# Mutating a minibinder against an Acidobacteriota RES domain-containing protein

The starting design was a 65-residue minibinder aimed at a RES domain-containing protein from Acidobacteriota.

Target: MRIHLRGTNALWFGPGGGQPIHRFDDPDGGFRVCYLGTGVEVCFAETFLRNPPVRILALDDLAGRSLATVEVRRELRLVPMLGASLARLGVTAEMASGSDYDAAQMWSRAVWEHGDEVDGIFYRSRHDDSTLCVAVYDRAKDGLAIIGDECLTDEPVRLARILRRYGVGLTN

Starting binder: MTIRLRAKKVGGKWRLYVEIEDEEDGVKIKMPIVLDFFDDIKEVVEDMKEELEDITGDDVEVTIE

This is the structural model for those sequences.
């Protein structure tokens, strides 16, 4: 799943040729990355609970965004950045969850360069450490399809559950 | 959320399949993930099961084929 700006492509792989923005982006802007959550809770956390995390959210900010449901149409070959796999890969906790992305981006580049068959990274959300994310390299974009797109405000019971989970207030 | 780990020997090598499935409002969400490993799959499966259970708080089903 992914939360994206309304009217934009939910399968957005970052800016081409630009500066890296996210943890696993190519440091030189070559390959692009699409970031997906395994459920709506982690998509909310990754979108709104960044540094600094939002504690009060305007209804217009929610209405300006959509939740896309993404189908994985082929097997994705992912490097797990989890638990004992961190030690086997030589990944530090700072690379996995820290605020300085330089080392994480260089590591992501090394993963991408290591083999044409690696589609991305399977990892723990920094913003909700009980949830899981996938970073998908643009070489694998043909394995992803949008099968649904909805506003978070369309399901008020679900939205209320998410807001309670993270202690986020709504305002007009 | 349902998480399944399936280990299968393919061409003399072990592959670890991770299937994440969730259902929200009658919609099923699936994410098939494949990890390739060359060595001891039993330790890798146990480590991944424990880590995913610790992260999510859900039980993880394991199948070794």
């Amino acid at each position: 799943m992914r939360i994206h700006l309304r009217g934009t492509n939910a399968l957005w792989f970052g800016p081409g040729g630009g500066q890296p923005i996210h943890r696993f982006d190519d440091p030189d802007g070559g390959f692009r990355v699409c970031y997906l959550g395994t459920g709506v809770e982690v998509c909310f956390a990754e979108t709104f609970l960044r540094n600094p995390p939002v504690r009060i959210l305007a209804l217009d900010d929610l209405a300006g965004r959509s939740l896309a449901t993404v189908e994985v149409r082929r097997e994705l070959r992912l490097v797990p950045m989890l638990g004992a796999s961190l030690a086997r890969l030589g990944v530090t906790a700072e690379m996995a969850s820290g605020s300085d992305y330089d080392a994480a981006q260089m590591w992501s580049r090394a993963v991408w360069e290591h083999g044409d068959e690696v589609d991305g990274i399977f990892y723990r959300s920094r913003h909700d450490d009980s949830t899981l994310c996938v970073a998908v390299y643009d070489r694998a974009k043909d394995g992803l399809a949008i099968i649904g797109d909805e506003c978070l405000t369309d399901e008020p019971v679900r939205l209320a559950r998410i807001l309670r989970r993270y202690g986020v207030g709504l305002t007009n | 959320m349902t998480i399944r780990l399936r280990a299968k020997k393919v061409g003399g090598k072990w592959r670890l399949y991770v299937e994440i499935e969730d259902e929200e409002d009658g919609v099923k969400i699936k994410m098939p993930i494949v990890l390739d490993f060359f060595d001891d799959i039993k330790e890798v499966v146990e480590d991944m099961k424990e880590e995913l259970e610790d992260i999510t708080g859900d039980d993880v089903e394991v199948t070794i084929e």

All structures and outcomes here were computed, not measured.

The binder's third strand and the following loop ran along the target's L76–L78 strand, joined by backbone hydrogen bonds. Binder I33, M48 and L52 met a hydrophobic patch formed by target L78, P80, F122 and L132. Salt bridges linked binder E24, D36, D47 and E51 to target R161, R77, R88 and R124, respectively.

Each step mutated the template, meaning the best design so far.

## Step 1: P32->E

Owing to P32->E, the modelled complex strengthened, and this became the template. In the third strand, proline had touched target V72 and made a backbone hydrogen bond with L76. Glutamate paired its backbone with both L76 and L78 and formed a salt bridge with R77, despite lying near the target's acidic E75. Proline lacks an amide hydrogen, so replacing it probably allowed fuller strand pairing.

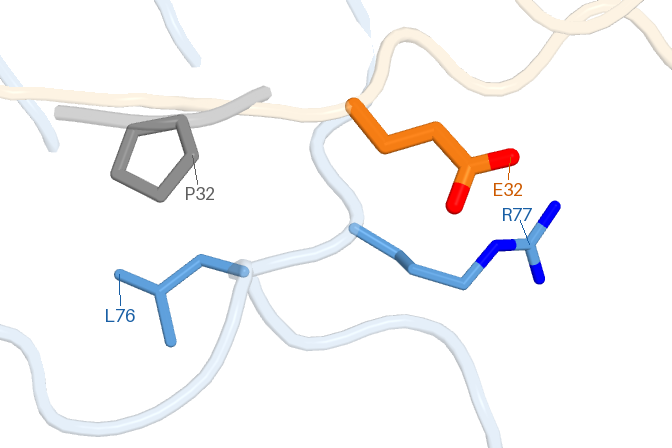
P32->E near target L76 and R77, with the old binder overlaid on the new pose (old side chain gray, new orange, target blue). Each close-up shows one of several predicted models, with close polar atoms joined by dashes; a bond that most other predictions lack is treated as absent in the text.

## Step 2: E24->D

Per the model, binding after E24->D moved neither up nor down, and the template stayed. The loop glutamate had reached target R161, whereas the shorter aspartate held no lasting contact. That salt bridge appeared dispensable, perhaps because binder D25 also paired with R161 in this template.

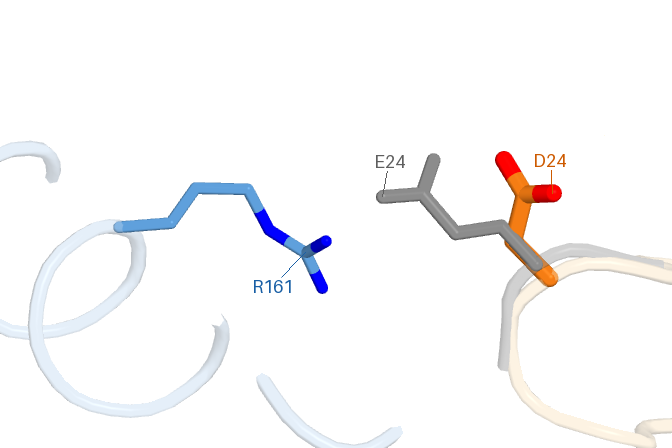
E24->D beside target R161.

## Step 3: V18->Y and E51->Q

Against the template, V18->Y with E51->Q sharply lowered predicted affinity and was dropped. V18, in the second strand, had rested on target F122, while helix residue E51 had touched L82 and G83 and formed a salt bridge with R124. The mutant could not be placed reliably. Added bulk or lost charge might have been responsible.

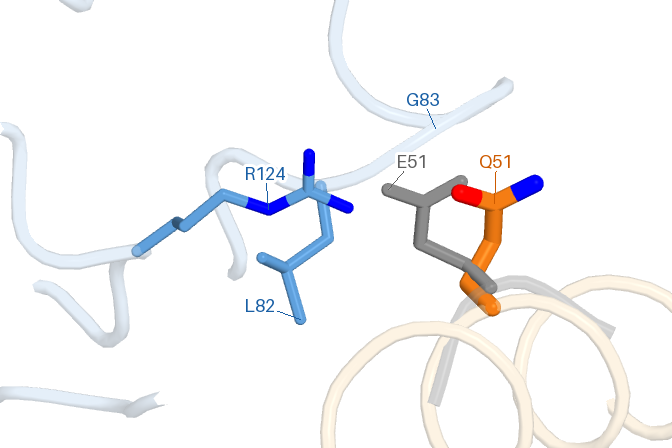
E51->Q with target L82, G83 and R124.

## Step 4: M48->Y and E51->G

With M48->Y and E51->G, the predicted complex weakened greatly, so neither was kept. In the helix, M48 had only grazed target P80 and F122. Glycine removed the side chain that had reached target R124, and it also tends to destabilize helices. No dependable pose emerged, and this step alone could not apportion the loss.

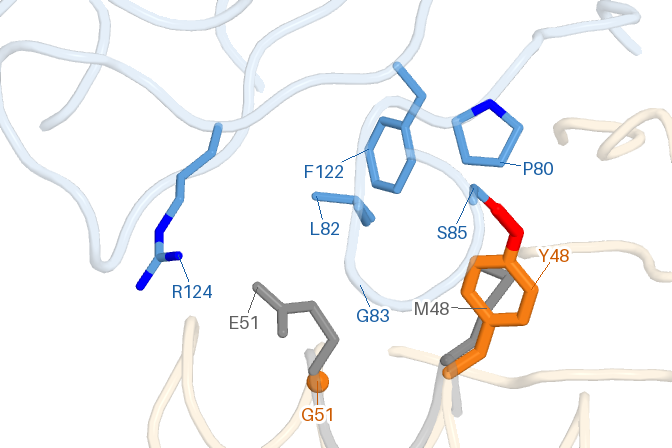
M48->Y and E51->G among target P80, L82, G83, S85, F122 and R124.

## Step 5: M48->Y

Modelled binding after M48->Y alone fell far below the template's, and the mutation was discarded. Again the binder's position was uncertain. Although methionine had made little contact with target P80 and F122, its space may not have accommodated a rigid ring. Tyrosine alone was enough for a large loss, so step 4 revealed little about E51.

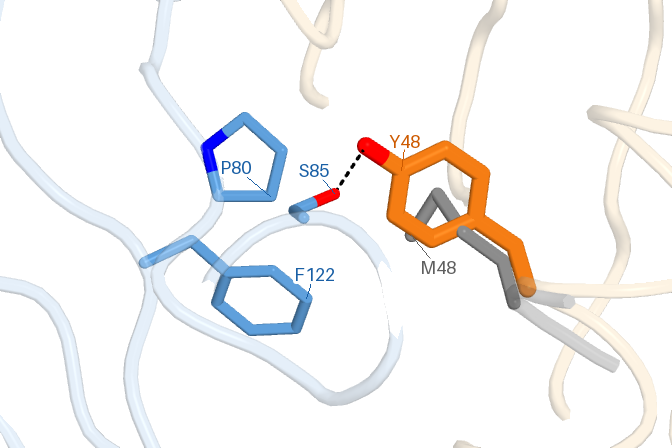
M48->Y near target P80, S85 and F122.

## Step 6: V18->I

Relative to the template, V18->I lowered predicted affinity and was set aside. Valine had sat against target F122, and the isoleucine variant gave no trustworthy arrangement to inspect. Since both larger residues tried here appeared in poorer designs, space was probably tight.

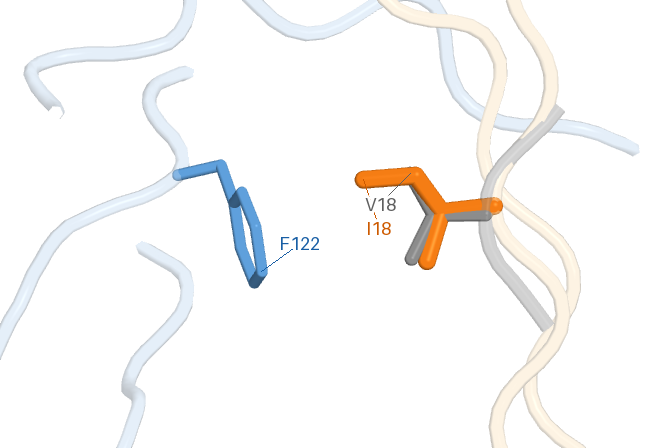
V18->I next to target F122.

## Step 7: I33->L

Owing to I33->L, the computed complex strengthened greatly, making this the new template. Both side chains touched target P80 from the third strand. Elsewhere, binder I20 regained target F122, and binder D25 traded its R161 salt bridge for contact with M1 and a hydrogen bond to the V40 backbone. Leucine branches farther from the backbone and may have seated better, though the contacts did not explain so large a gain.

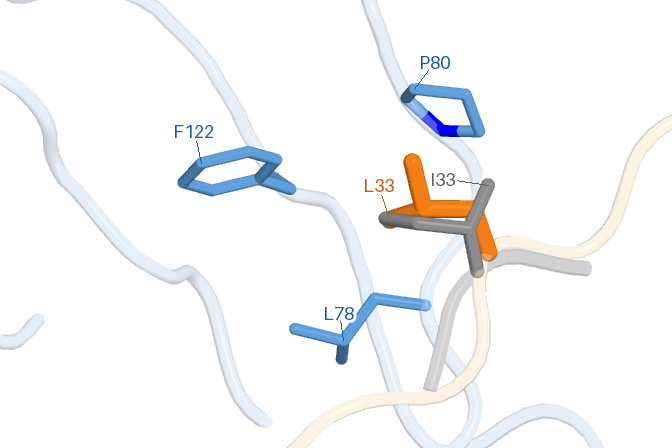
I33->L with target L78, P80 and F122.

## Step 8: L52->Q

Per the model, binding after L52->Q dropped steeply, leaving the template unchanged. This helix leucine had nestled against target F122 and L132, and with glutamine the model found no convincing placement. Burying a polar amide among those hydrophobic side chains was probably costly.

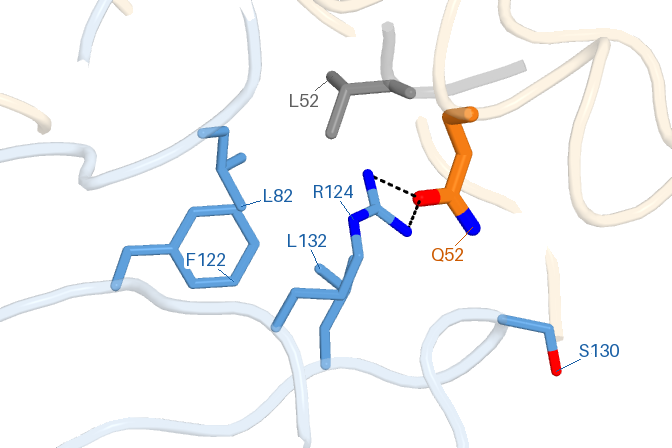
L52->Q among target L82, F122, R124, S130 and L132.

## Step 9: K30->P and V34->L

With the template as baseline, K30->P and V34->L raised predicted affinity, and both were carried forward. In the third strand, proline kept the lysine's contact with target E75 and backbone bond to L76, and added V72. In the following loop, leucine retained the valine's contacts with target R77, L78 and V79 and extended to V118. Both added nonpolar contact, so neither could be credited alone.

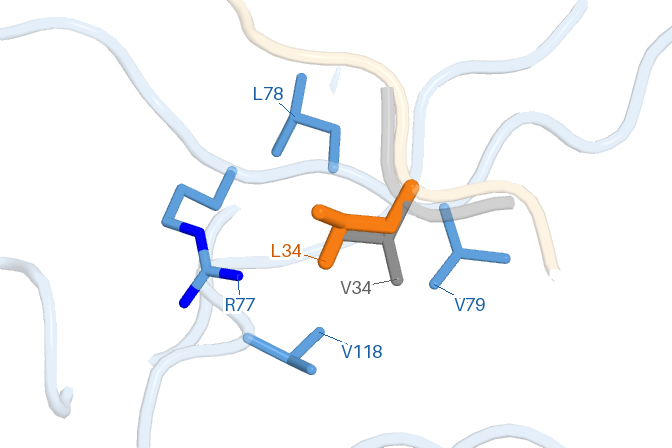
V34->L against target R77, L78, V79 and V118.

## Step 10: P30->S

P30->S left the modelled complex much weaker, so proline stayed. Serine hydrogen-bonded to target E75 but gave up the packing against V72 and E75 and the backbone bond to L76. The longer lysine had held that bond too, suggesting that this site valued nonpolar surface and backbone pairing over a small polar group.

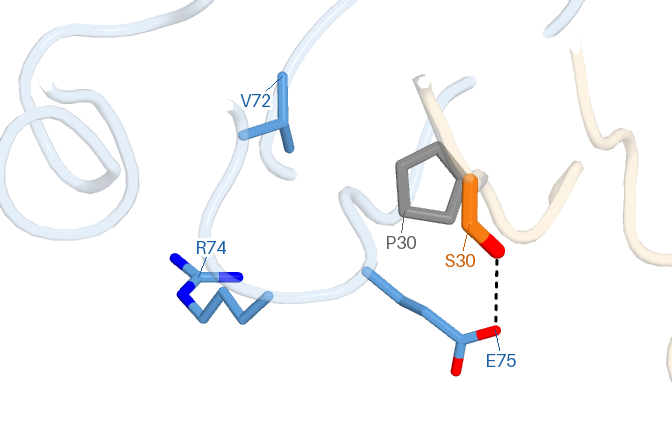
P30->S near target V72, R74 and E75.

## Step 11: D25->L

Predicted binding after D25->L stayed about level, and the template was retained. The loop aspartate had touched target M1 and V40 and hydrogen-bonded to the V40 backbone, but lay close to the like charge of E41. Leucine kept only M1. Relief from repulsion may have offset the lost contacts.

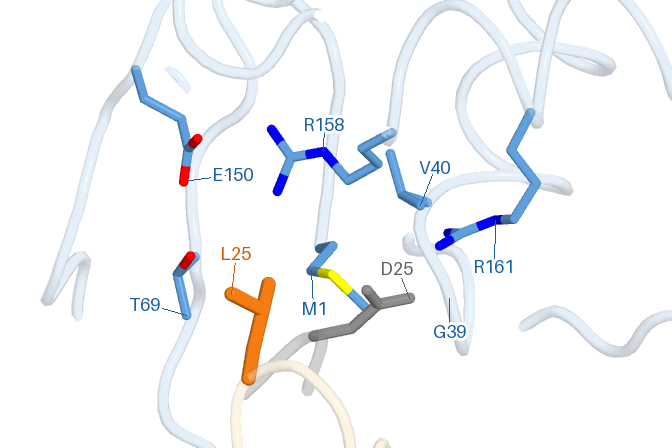
D25->L amid target M1, G39, V40, T69, E150, R158 and R161.

## Step 12: E32->Q

Compared with the template, E32->Q kept predicted affinity at baseline and was not adopted. Glutamine lost the salt bridge with target R77, removed the charge conflict with E75 and preserved the backbone bonds to L76 and L78. This suggested that the gain in step 1 owed more to strand pairing than to charge.

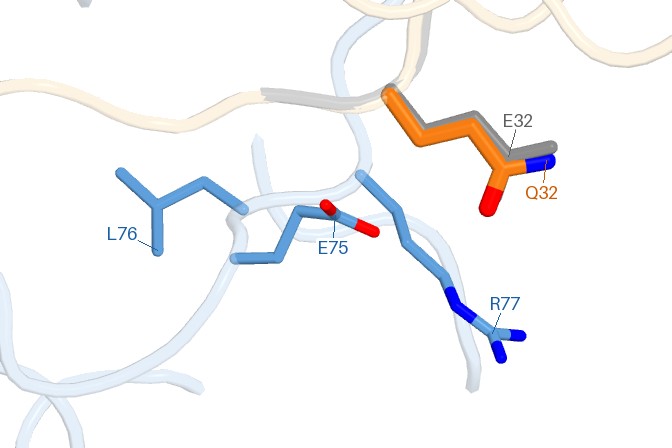
E32->Q alongside target E75, L76 and R77.

## Step 13: L52->F

Owing to L52->F, the predicted complex weakened severely, and leucine was kept. Phenylalanine still met target F122 and added L82, but binder I20, D25 and I29 lost contact with target T38, V40 and V134, respectively. The larger ring may have pushed the binder out of position. Together with the glutamine result, this implied that size mattered here as well as hydrophobicity.

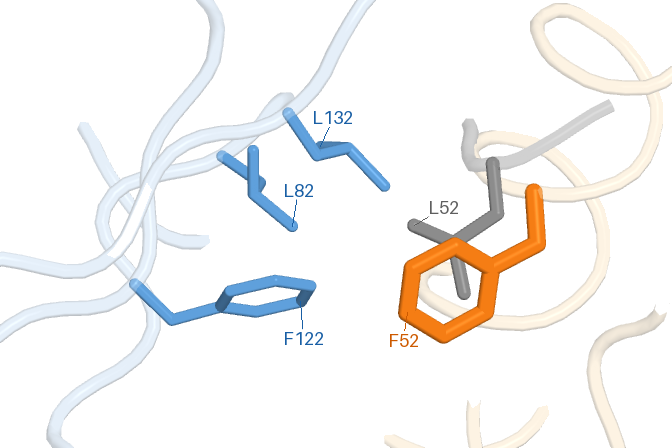
L52->F with target L82, F122 and L132.

## Step 14: D25->Y

Per the model, binding after D25->Y was essentially unchanged, so the template stood. Tyrosine gave up the hydrogen bond to the target's V40 backbone but still touched M1 and V40, reached L67 and R158, and hydrogen-bonded to E150 and R158. With three very different residues faring alike, this loop position appeared permissive, and extra contacts brought no evident benefit.

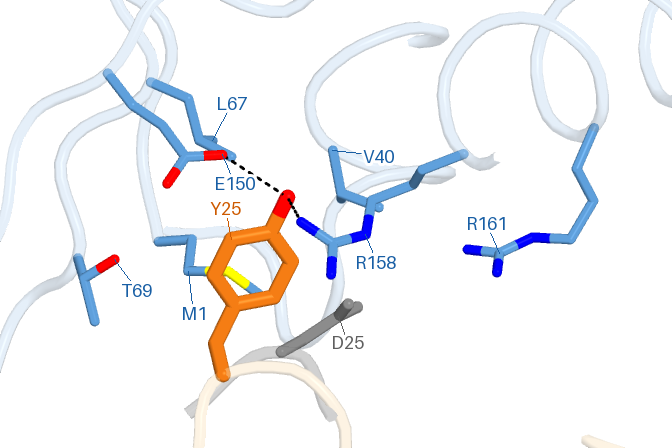
D25->Y among target M1, V40, L67, T69, E150, R158 and R161.

## Step 15: K28->Y

Against the template, K28->Y left predicted affinity about the same and was not taken up. Lysine and tyrosine alike only brushed target V72 from the third strand, so the side chain probably lay too far out to matter.

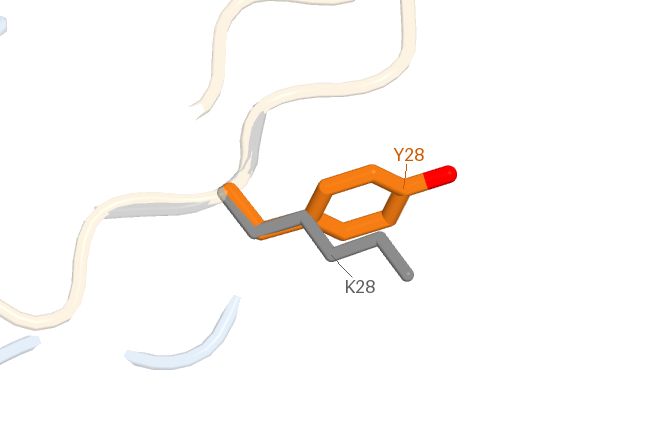
K28->Y, with no target residue close enough to draw.

## Step 16: E32->P and L34->V

With E32->P and L34->V, both returns to starting residues, the modelled complex weakened greatly, and the template was kept. Proline touched target V72 but lost the backbone bonds to L76 and L78 and the R77 salt bridge. Valine took over that backbone pairing and touched E75, giving up leucine's packing on R77, L78, V79 and V118. The strand had apparently slipped by two residues toward its starting alignment, though the mutations' separate roles were unresolved.

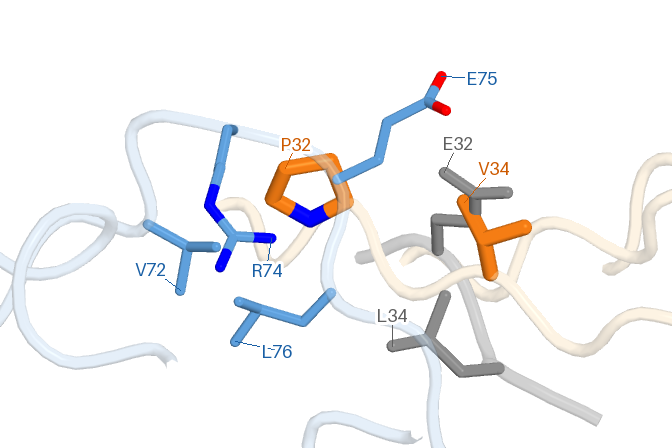
L34->V and E32->P near target V72, R74, E75 and L76, with the old binder overlaid on the new pose.

## The resulting design

The best design came from step 9 and carried K30->P, P32->E, I33->L and V34->L. It was predicted to bind far better than the starting design, with a confidently modelled interface.

Final binder: MTIRLRAKKVGGKWRLYVEIEDEEDGVKIPMELLLDFFDDIKEVVEDMKEELEDITGDDVEVTIE

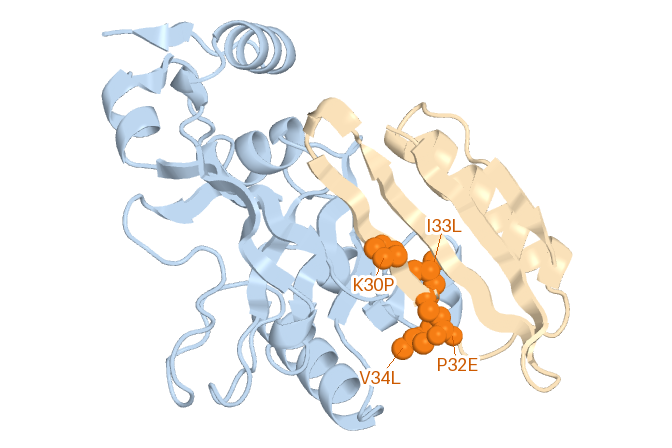
The final complex, with the target pale blue, the binder pale orange and the changed side chains as orange spheres.

## What this target wants from a binder

The predictions favored a binder strand paired with the target's L76–L78 backbone. At binder position 32, glutamate and glutamine both served, whereas proline went with a different alignment. On either side, the favored combination was P30 against target V72 and L34 reaching V79 and V118.

The hydrophobic patch around target P80 and F122 appeared to demand a close fit. The predictions favored leucine at binder positions 33 and 52, valine at 18 and methionine at 48. They argued against larger residues at 18, tyrosine at 48, glutamine or phenylalanine at 52, and serine at 30.

Binder positions 24, 25 and 28 tolerated the substitutions tried without a predicted gain, and E51 was never tested alone. Overall, the models favored backbone pairing and well-sized nonpolar side chains over additional polar contacts at the rim.